Mutations in a minibinder designed against a Phaeosphaeriaceae ribonuclease III

Target sequence: MATQTIYINEAQFSACEAIINYTFTDKLLLLQALNATSLPISYAGKTHAFQKNDALAVLGDTRMDAVLCRWWWDMTSPRVKAHWTKMRLDKCGNSALVELGRELGLDKCVISNPGTTTVSDKMLATAVEAVLGAVYLDGEEGVLEGVLRGLGFGEHGYL

Starting binder sequence: NDDDRPLTPEERATLQVIREKLLGGEKIAKAGIAATEAAEAAVIAAGPTPTNIAILEMLYDILDALLKLKETLINTRQDVEDRLSN

Backbone model:
């Protein structure tokens, strides 16, 4: 019945920021995006009761799709909806996000329960989406677009 | 709560069967996508007659549907795998 508290310091954010090449103005957004737990989190001398990152992941998923859909729209033509679907699946689908996250080491940045030995594919895909949602909230769409380009999202045969 | 509790042996066995069925579905969707892409290529090679353009539009609808089916199967399988990891 004892409740554990997770302790976080600035060094744990630096790895994620370096991977995505973006420094957050509001570090609490990043903390929330990396949070896959229901446990209290102690950061900068204060204890936070954040929800899991699921809501931020919804935002990130939506905004990521919007950015890529505009890139697809701006290609010359014809605009074939199945080509959009394939591009979205190849870049923004959960399997693609897991592959990217593990390759880049974002799985090591996820804040998980103390007993967790391996971050699951679902936890990692959710965290990647949540981080991108947090980027959108912290720096708006133009910043998100830049982050997505740096992560290779603009490299696809239909673009 | 219920998502965090340990699975019973019976529940674990059932989820393992479901995982295997979803993997089978992913393989079938992948094959359907490949077959539809091959048909697309053949129609393109036959030239842009009005009939062939109409056929391409139908093939693109089929391809779009199969890609979305594959996505749903993958996402559901990952949900099952996540539950099994508890």
């Amino acid at each position: 019945m004892a409740t554990q508290t997770i302790y976080i310091n600035e060094a744990q954010f630096s790895a994620c920021e370096a991977i995505i090449n973006y420094t957050f103005t509001d570090k609490l957004l990043l903390l929330q995006a990396l949070n896959a737990t229901s446990l209290p989190i102690s950061y900068a001398g204060k204890t936070h009761a954040f929800q899991k990152n699921d809501a931020l992941a919804v935002l990130g998923d939506t905004r990521m799709d919007a950015v890529l859909c505009r890139w697809w729209w701006d290609m010359t033509s014809p605009r074939v909806k199945a080509h959009w679907t394939k591009m979205r699946l190849d870049k923004c689908g959960n399997s693609a996000l897991v592959e990217l996250g593990r390759e880049l080491g974002l799985d090591k940045c996820v804040i998980s329960n103390p007993g967790t030995t391996t971050v699951s594919d679902k936890m990692l895909a959710t965290a990647v989406e949540a981080v991108l949602g947090a980027v959108y909230l912290d720096g708006e769409e133009g910043v998100l677009e830049g982050v997505l380009r740096g992560l290779g999202f603009g490299e696809h045969g239909y673009l | 709560n219920d998502d965090d509790r340990p699975l019973t042996p019976e529940e674990r066995a059932t989820l393992q069967v479901i995982r295997e069925k979803l993997l089978g579905g992913e393989k079938i969707a992948k094959a359907g996508i490949a077959a539809t892409e091959a048909a697309e290529a053949a129609v393109i090679a036959a030239g842009p007659t009005p009939t062939n353009i109409a056929i391409l539009e139908m093939l693109y609808d089929i391809l779009d549907a199969l890609l979305k089916l594959k996505e749903t199967l993958i996402n559901t399988r990952q949900d099952v795998e996540d539950r099994l990891s508890n």

The site on the target, a ribonuclease III from Phaeosphaeriaceae, comprised a mostly helical stretch from V80 to L89, the nearby N94 and S95, and the segment from S120 to M123. The 86-residue binder lay along it with its second helix. Binder Y60 rested on target V80, L63 on A82, and L67 on T85 and K86. Further along, binder E71 and D79 formed salt bridges with target R88 and K122. All structures and outcomes described here were computational predictions, and none was measured in an assay.

Round 1 introduced Y60E/L67F, and the variant ranked lower than the starting design. Binder Y60 had leaned on target V80, and L67 on T85 and K86, but the variant could not be placed reliably. A charge beside a valine and a rigid ring in place of leucine were both plausible liabilities, which this pairing could not separate.

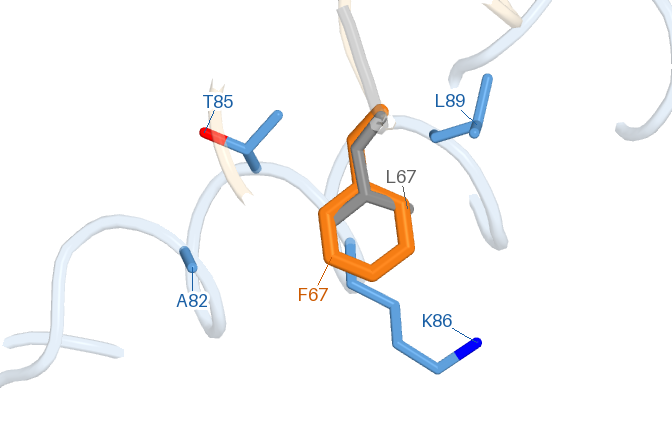
L67F is shown near target A82, T85, K86 and L89, with the old side chain in gray, the new one in orange and the target's residues in blue. Throughout, dashed lines are the polar contacts of just the one model drawn; the description keeps to bonds found in a majority of the models.

In round 2, K70L/D82H was predicted to bind far better and became the best design so far. Binder K70 had only grazed target L89, whereas leucine packed against it, a natural hydrophobic match. At position 82, histidine kept the aspartate's hydrogen bond to target S120 and its contact with K122, and also reached M123. Both mutations added packing, so neither could take the credit alone. Both were carried forward.

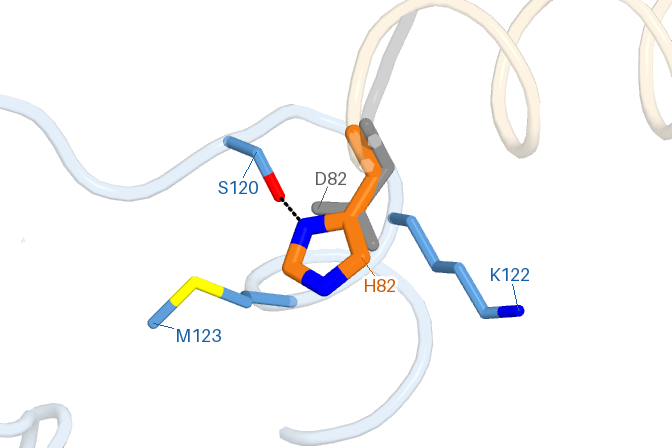
D82H is shown with target S120, K122 and M123.

The predicted effect of Y60P, in round 3, was strongly negative. No dependable pose emerged. Proline removed the ring that had covered target V80, and because it cannot donate a backbone hydrogen bond, it may also have distorted the binder's second helix.

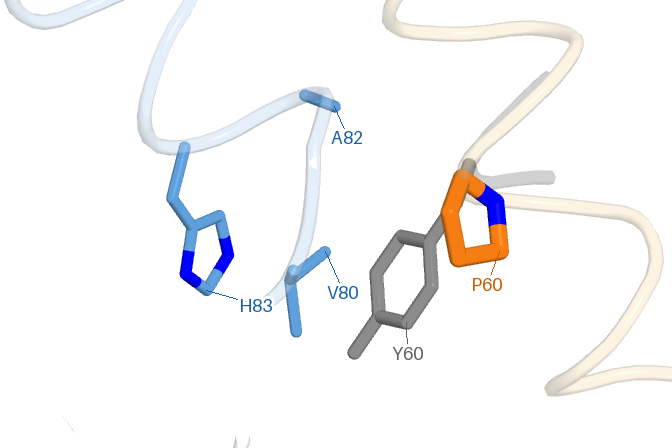
Y60P is shown with target V80, A82 and H83.

Round 4 tested E37Y/H82V, which ranked far lower than the best design so far. Binder E37, on the first helix, had formed a salt bridge with target K86, while H82 had engaged S120, K122 and M123. The variant's position on the target was uncertain. Tyrosine lacks the charge for that bridge and the valine side chain cannot hydrogen-bond, so either loss might have been responsible.

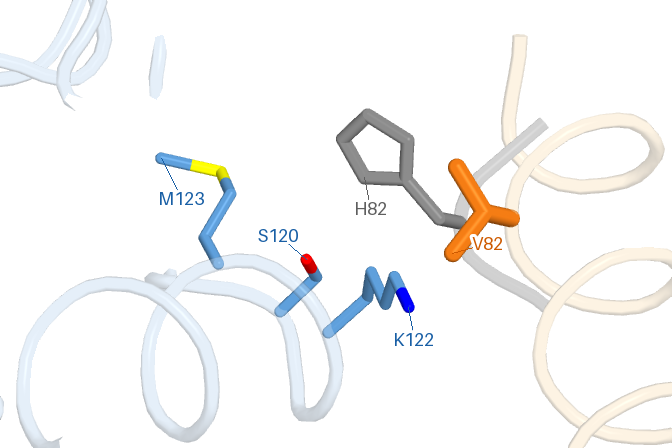
H82V is shown with target S120, K122 and M123.

D64S, in round 5, was predicted to destabilize the complex. The binder's aspartate had lain against target K81 and A82 and hydrogen-bonded to T85, but the shorter serine merely brushed A82. Binder K68 also lost its packing with T85, and D79 with K122. New contacts, including a hydrogen bond from binder E37 to target Y158 and a salt bridge from binder R77 to target D121, apparently did not compensate.

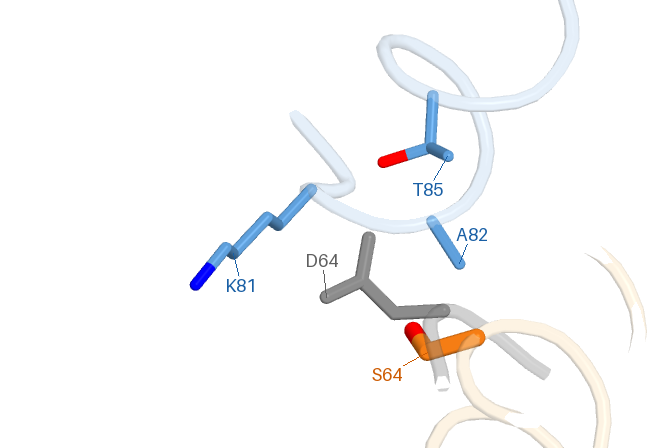
D64S is shown with target K81, A82 and T85.

With Y60I in round 6, the binder was predicted to bind more weakly. Isoleucine kept the contact with target V80 and added K81, so the contacts alone did not explain the decline. A broad aromatic ring may have covered this spot better, or the β-branched isoleucine may have suited the helix less well.

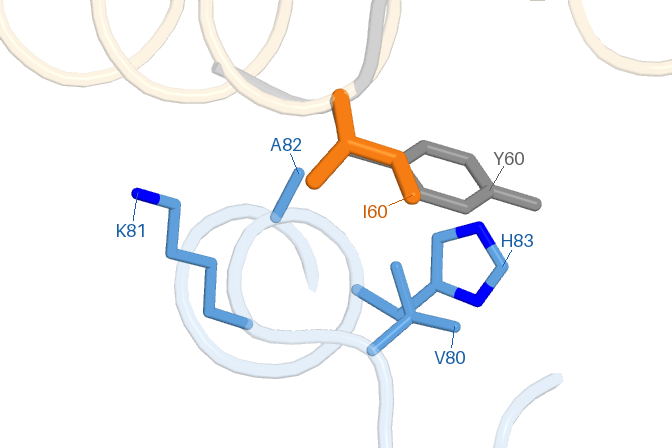
Y60I is shown with target V80, K81, A82 and H83.

Round 7 made the mutation Q16E, and the ranking was essentially unchanged. This position on the binder's first helix had no lasting contact with the target as either residue, consistent with the added charge mattering little. The mutation was not kept.

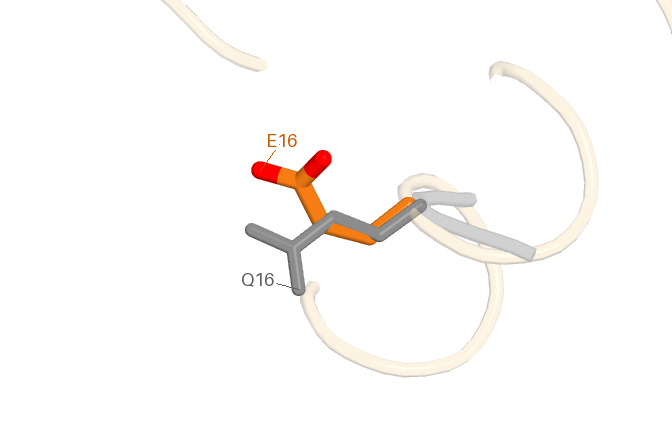
Q16E is shown, with no target residue close enough to be drawn.

Y60D, in round 8, was predicted to bind far worse. Where tyrosine had rested on target V80, the variant gave no trustworthy arrangement. Aspartate is short, charged and poor at forming helices, and it probably offered little to a nonpolar neighbour.

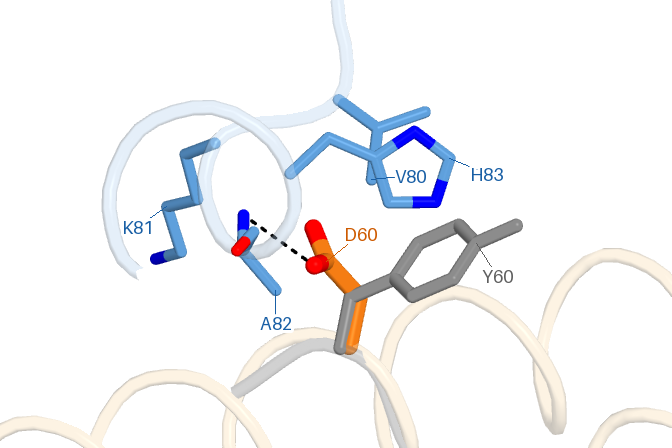
Y60D is shown with target V80, K81, A82 and H83.

In round 9, Q78L was predicted to stabilize the complex greatly, and it was carried forward in the best design so far. Binder Q78 had packed against target D121, and leucine retained that contact while extending to N94. Although both partners are polar, their carbon atoms offer a surface for packing. Leucine probably covered it without the cost of stripping water from an amide, and it is also a good helix former.

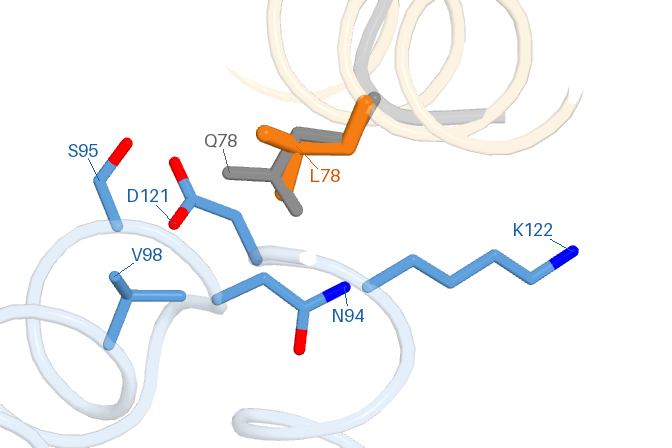
Q78L is shown with target N94, S95, V98, D121 and K122.

Round 10 introduced L67R, with a strongly negative predicted effect. Binder L67 had sat against target T85 and K86, and with arginine the complex could not be modelled with confidence. A long, positively charged side chain would have been crowded here and was probably repelled by K86.

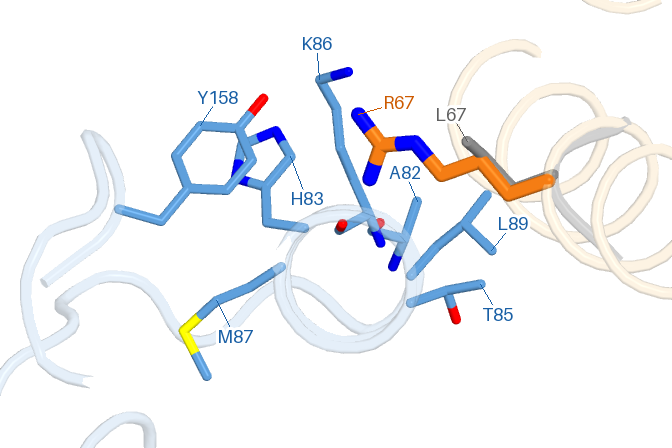
L67R is shown with the variant laid onto the earlier design's pose, near target A82, H83, T85, K86, M87, L89 and Y158.

Q16E/L67A, in round 11, ranked about level with the best design so far and was not adopted. Binder position 16 again stayed clear of the target. Alanine at 67 held on to target T85 but lost K86. Meanwhile binder I33 came to rest on K86, and E37 gained a hydrogen bond to target Y158, which may have offset the loss.

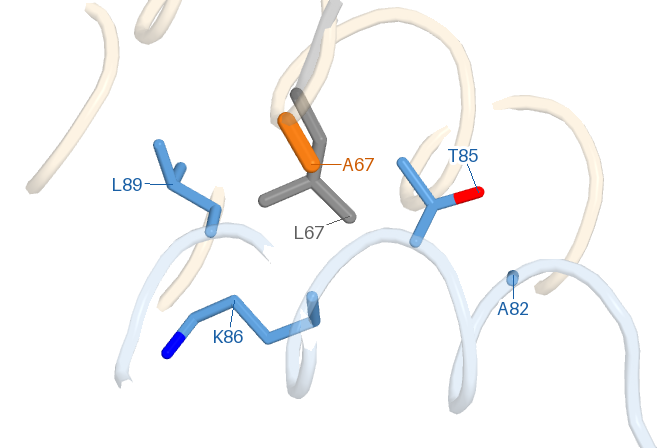
L67A is shown with target A82, T85, K86 and L89.

The T14I/I44K variant of round 12 was predicted to bind worse. Both positions lay on the binder's first helix, and neither touched the target consistently before or after mutation. The contacts therefore gave no explanation, although an effect on the binder's own fold was possible.

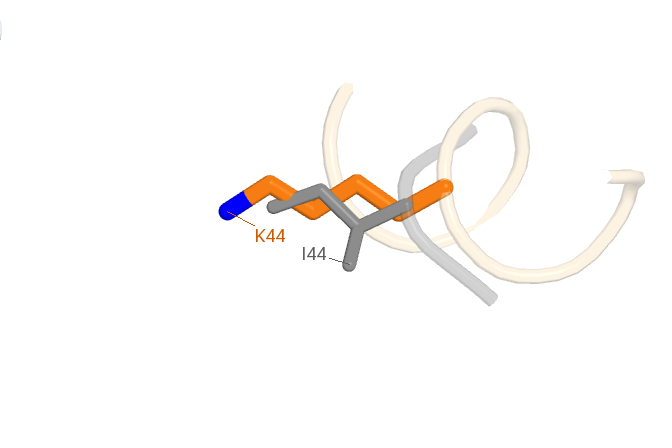
I44K is shown, with no target residue near enough to appear.

Round 13 combined Y60K/N75T, and the design ranked far lower. Binder K60 still touched target V80, and T75 preserved the asparagine's hydrogen bond to N94. The losses appeared on the binder's first helix, where E37 gave up its salt bridge with target K86 and E40 its hydrogen bond to H83. This suggested a shift in how the binder sat, which could not be assigned to either mutation alone.

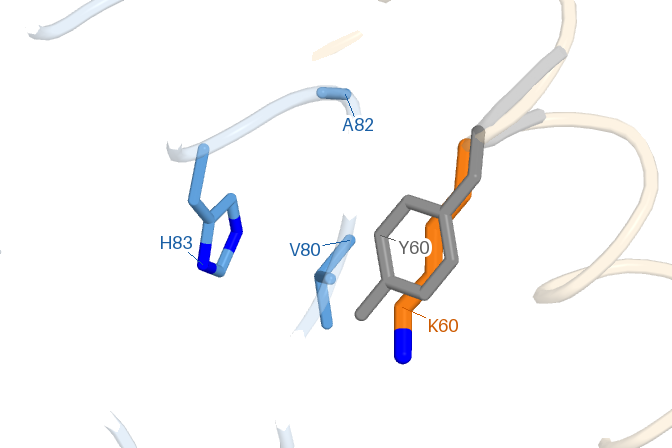
Y60K is shown with target V80, A82 and H83.

In round 14, E40R/I74Y was predicted to bind more weakly. Binder E40 had hydrogen-bonded to target H83, which arginine scarcely reached. Tyrosine at 74 kept the isoleucine's contact with target S95 and added N94, while binder L67 gained contact with L89 and L78 with K122. However, the salt bridge from binder E37 to target K86 and the packing of L70 on L89 both disappeared. The contacts lost seemed to matter more than those gained, though either mutation could have caused the rearrangement.

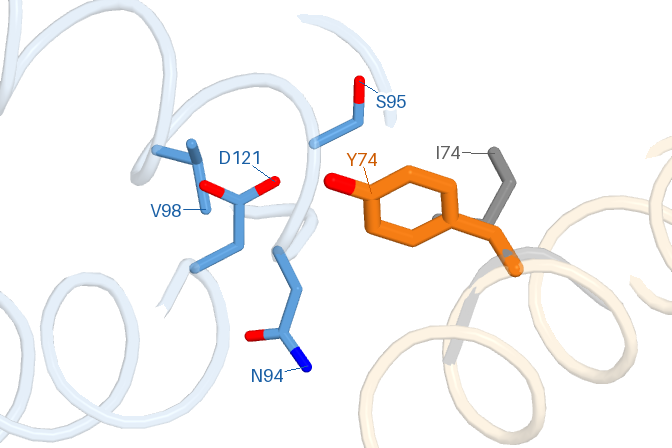
I74Y is shown with target N94, S95, V98 and D121.

M58Q, in round 15, had an essentially neutral predicted effect and was set aside. Although it lay on the binder's second helix, position 58 made no persistent contact with the target as methionine or glutamine, which probably explained its tolerance.

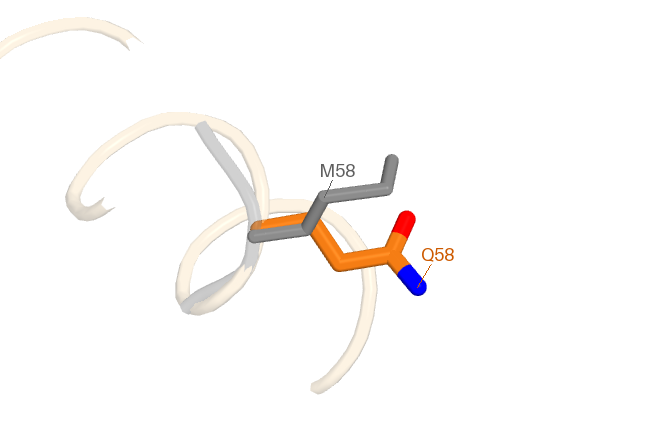
M58Q is shown, with no target residue within drawing range.

Round 16 tested L67A alone, and it ranked about the same as the best design so far, which stayed in place. As in round 11, alanine kept target T85 and gave up K86, while binder I33 met K86 and E37 hydrogen-bonded to Y158. These adjustments therefore did not require Q16E. Position 67 evidently tolerated a smaller nonpolar residue far better than arginine.

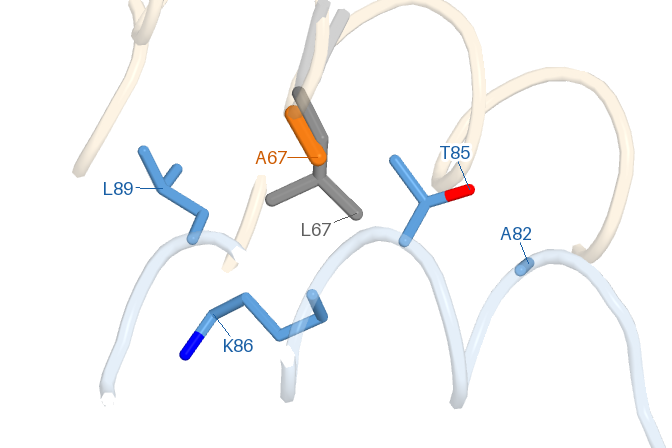
L67A is shown with target A82, T85, K86 and L89.

The best design overall came from round 9 and carried K70L/Q78L/D82H. It ranked far higher than the starting design, and its interface was predicted with confidence.

Final binder sequence: NDDDRPLTPEERATLQVIREKLLGGEKIAKAGIAATEAAEAAVIAAGPTPTNIAILEMLYDILDALLKLLETLINTRLDVEHRLSN

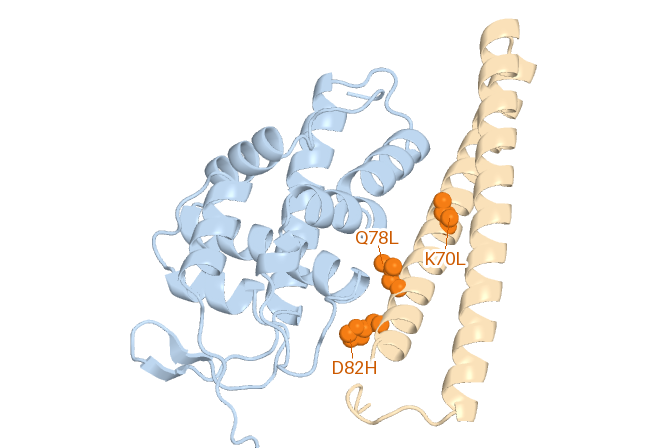
The whole final complex is shown with the target in pale blue, the binder in pale orange and the side chains that differ from the start as orange spheres.

Taken together, the predictions favored a binder whose second helix combined nonpolar packing with well-placed polar contacts. Leucine at 78, against target N94 and D121, was the clearest single gain. Leucine at 70, against L89, and histidine at 82, against S120, K122 and M123, were favored as a pair. Position 60 did best with tyrosine over target V80, and position 64 preferred aspartate to serine beside K81, A82 and T85. Position 67 accepted leucine or alanine. The favored design also retained the salt bridges from binder E37, E71 and D79 to target K86, R88 and K122, and the hydrogen bonds from E40 to H83 and N75 to N94, although none of these was tested in isolation.

The predictions argued against replacing Y60, especially with proline or aspartate, against shortening D64, and against placing arginine at 67 beside target K86. They also advised caution with mutations that cost the first helix its hold on K86 and H83. The substitutions at 16 and 58, which made no lasting target contact, offered no predicted benefit, and the pair at 14 and 44 showed that even such positions could carry a predicted cost.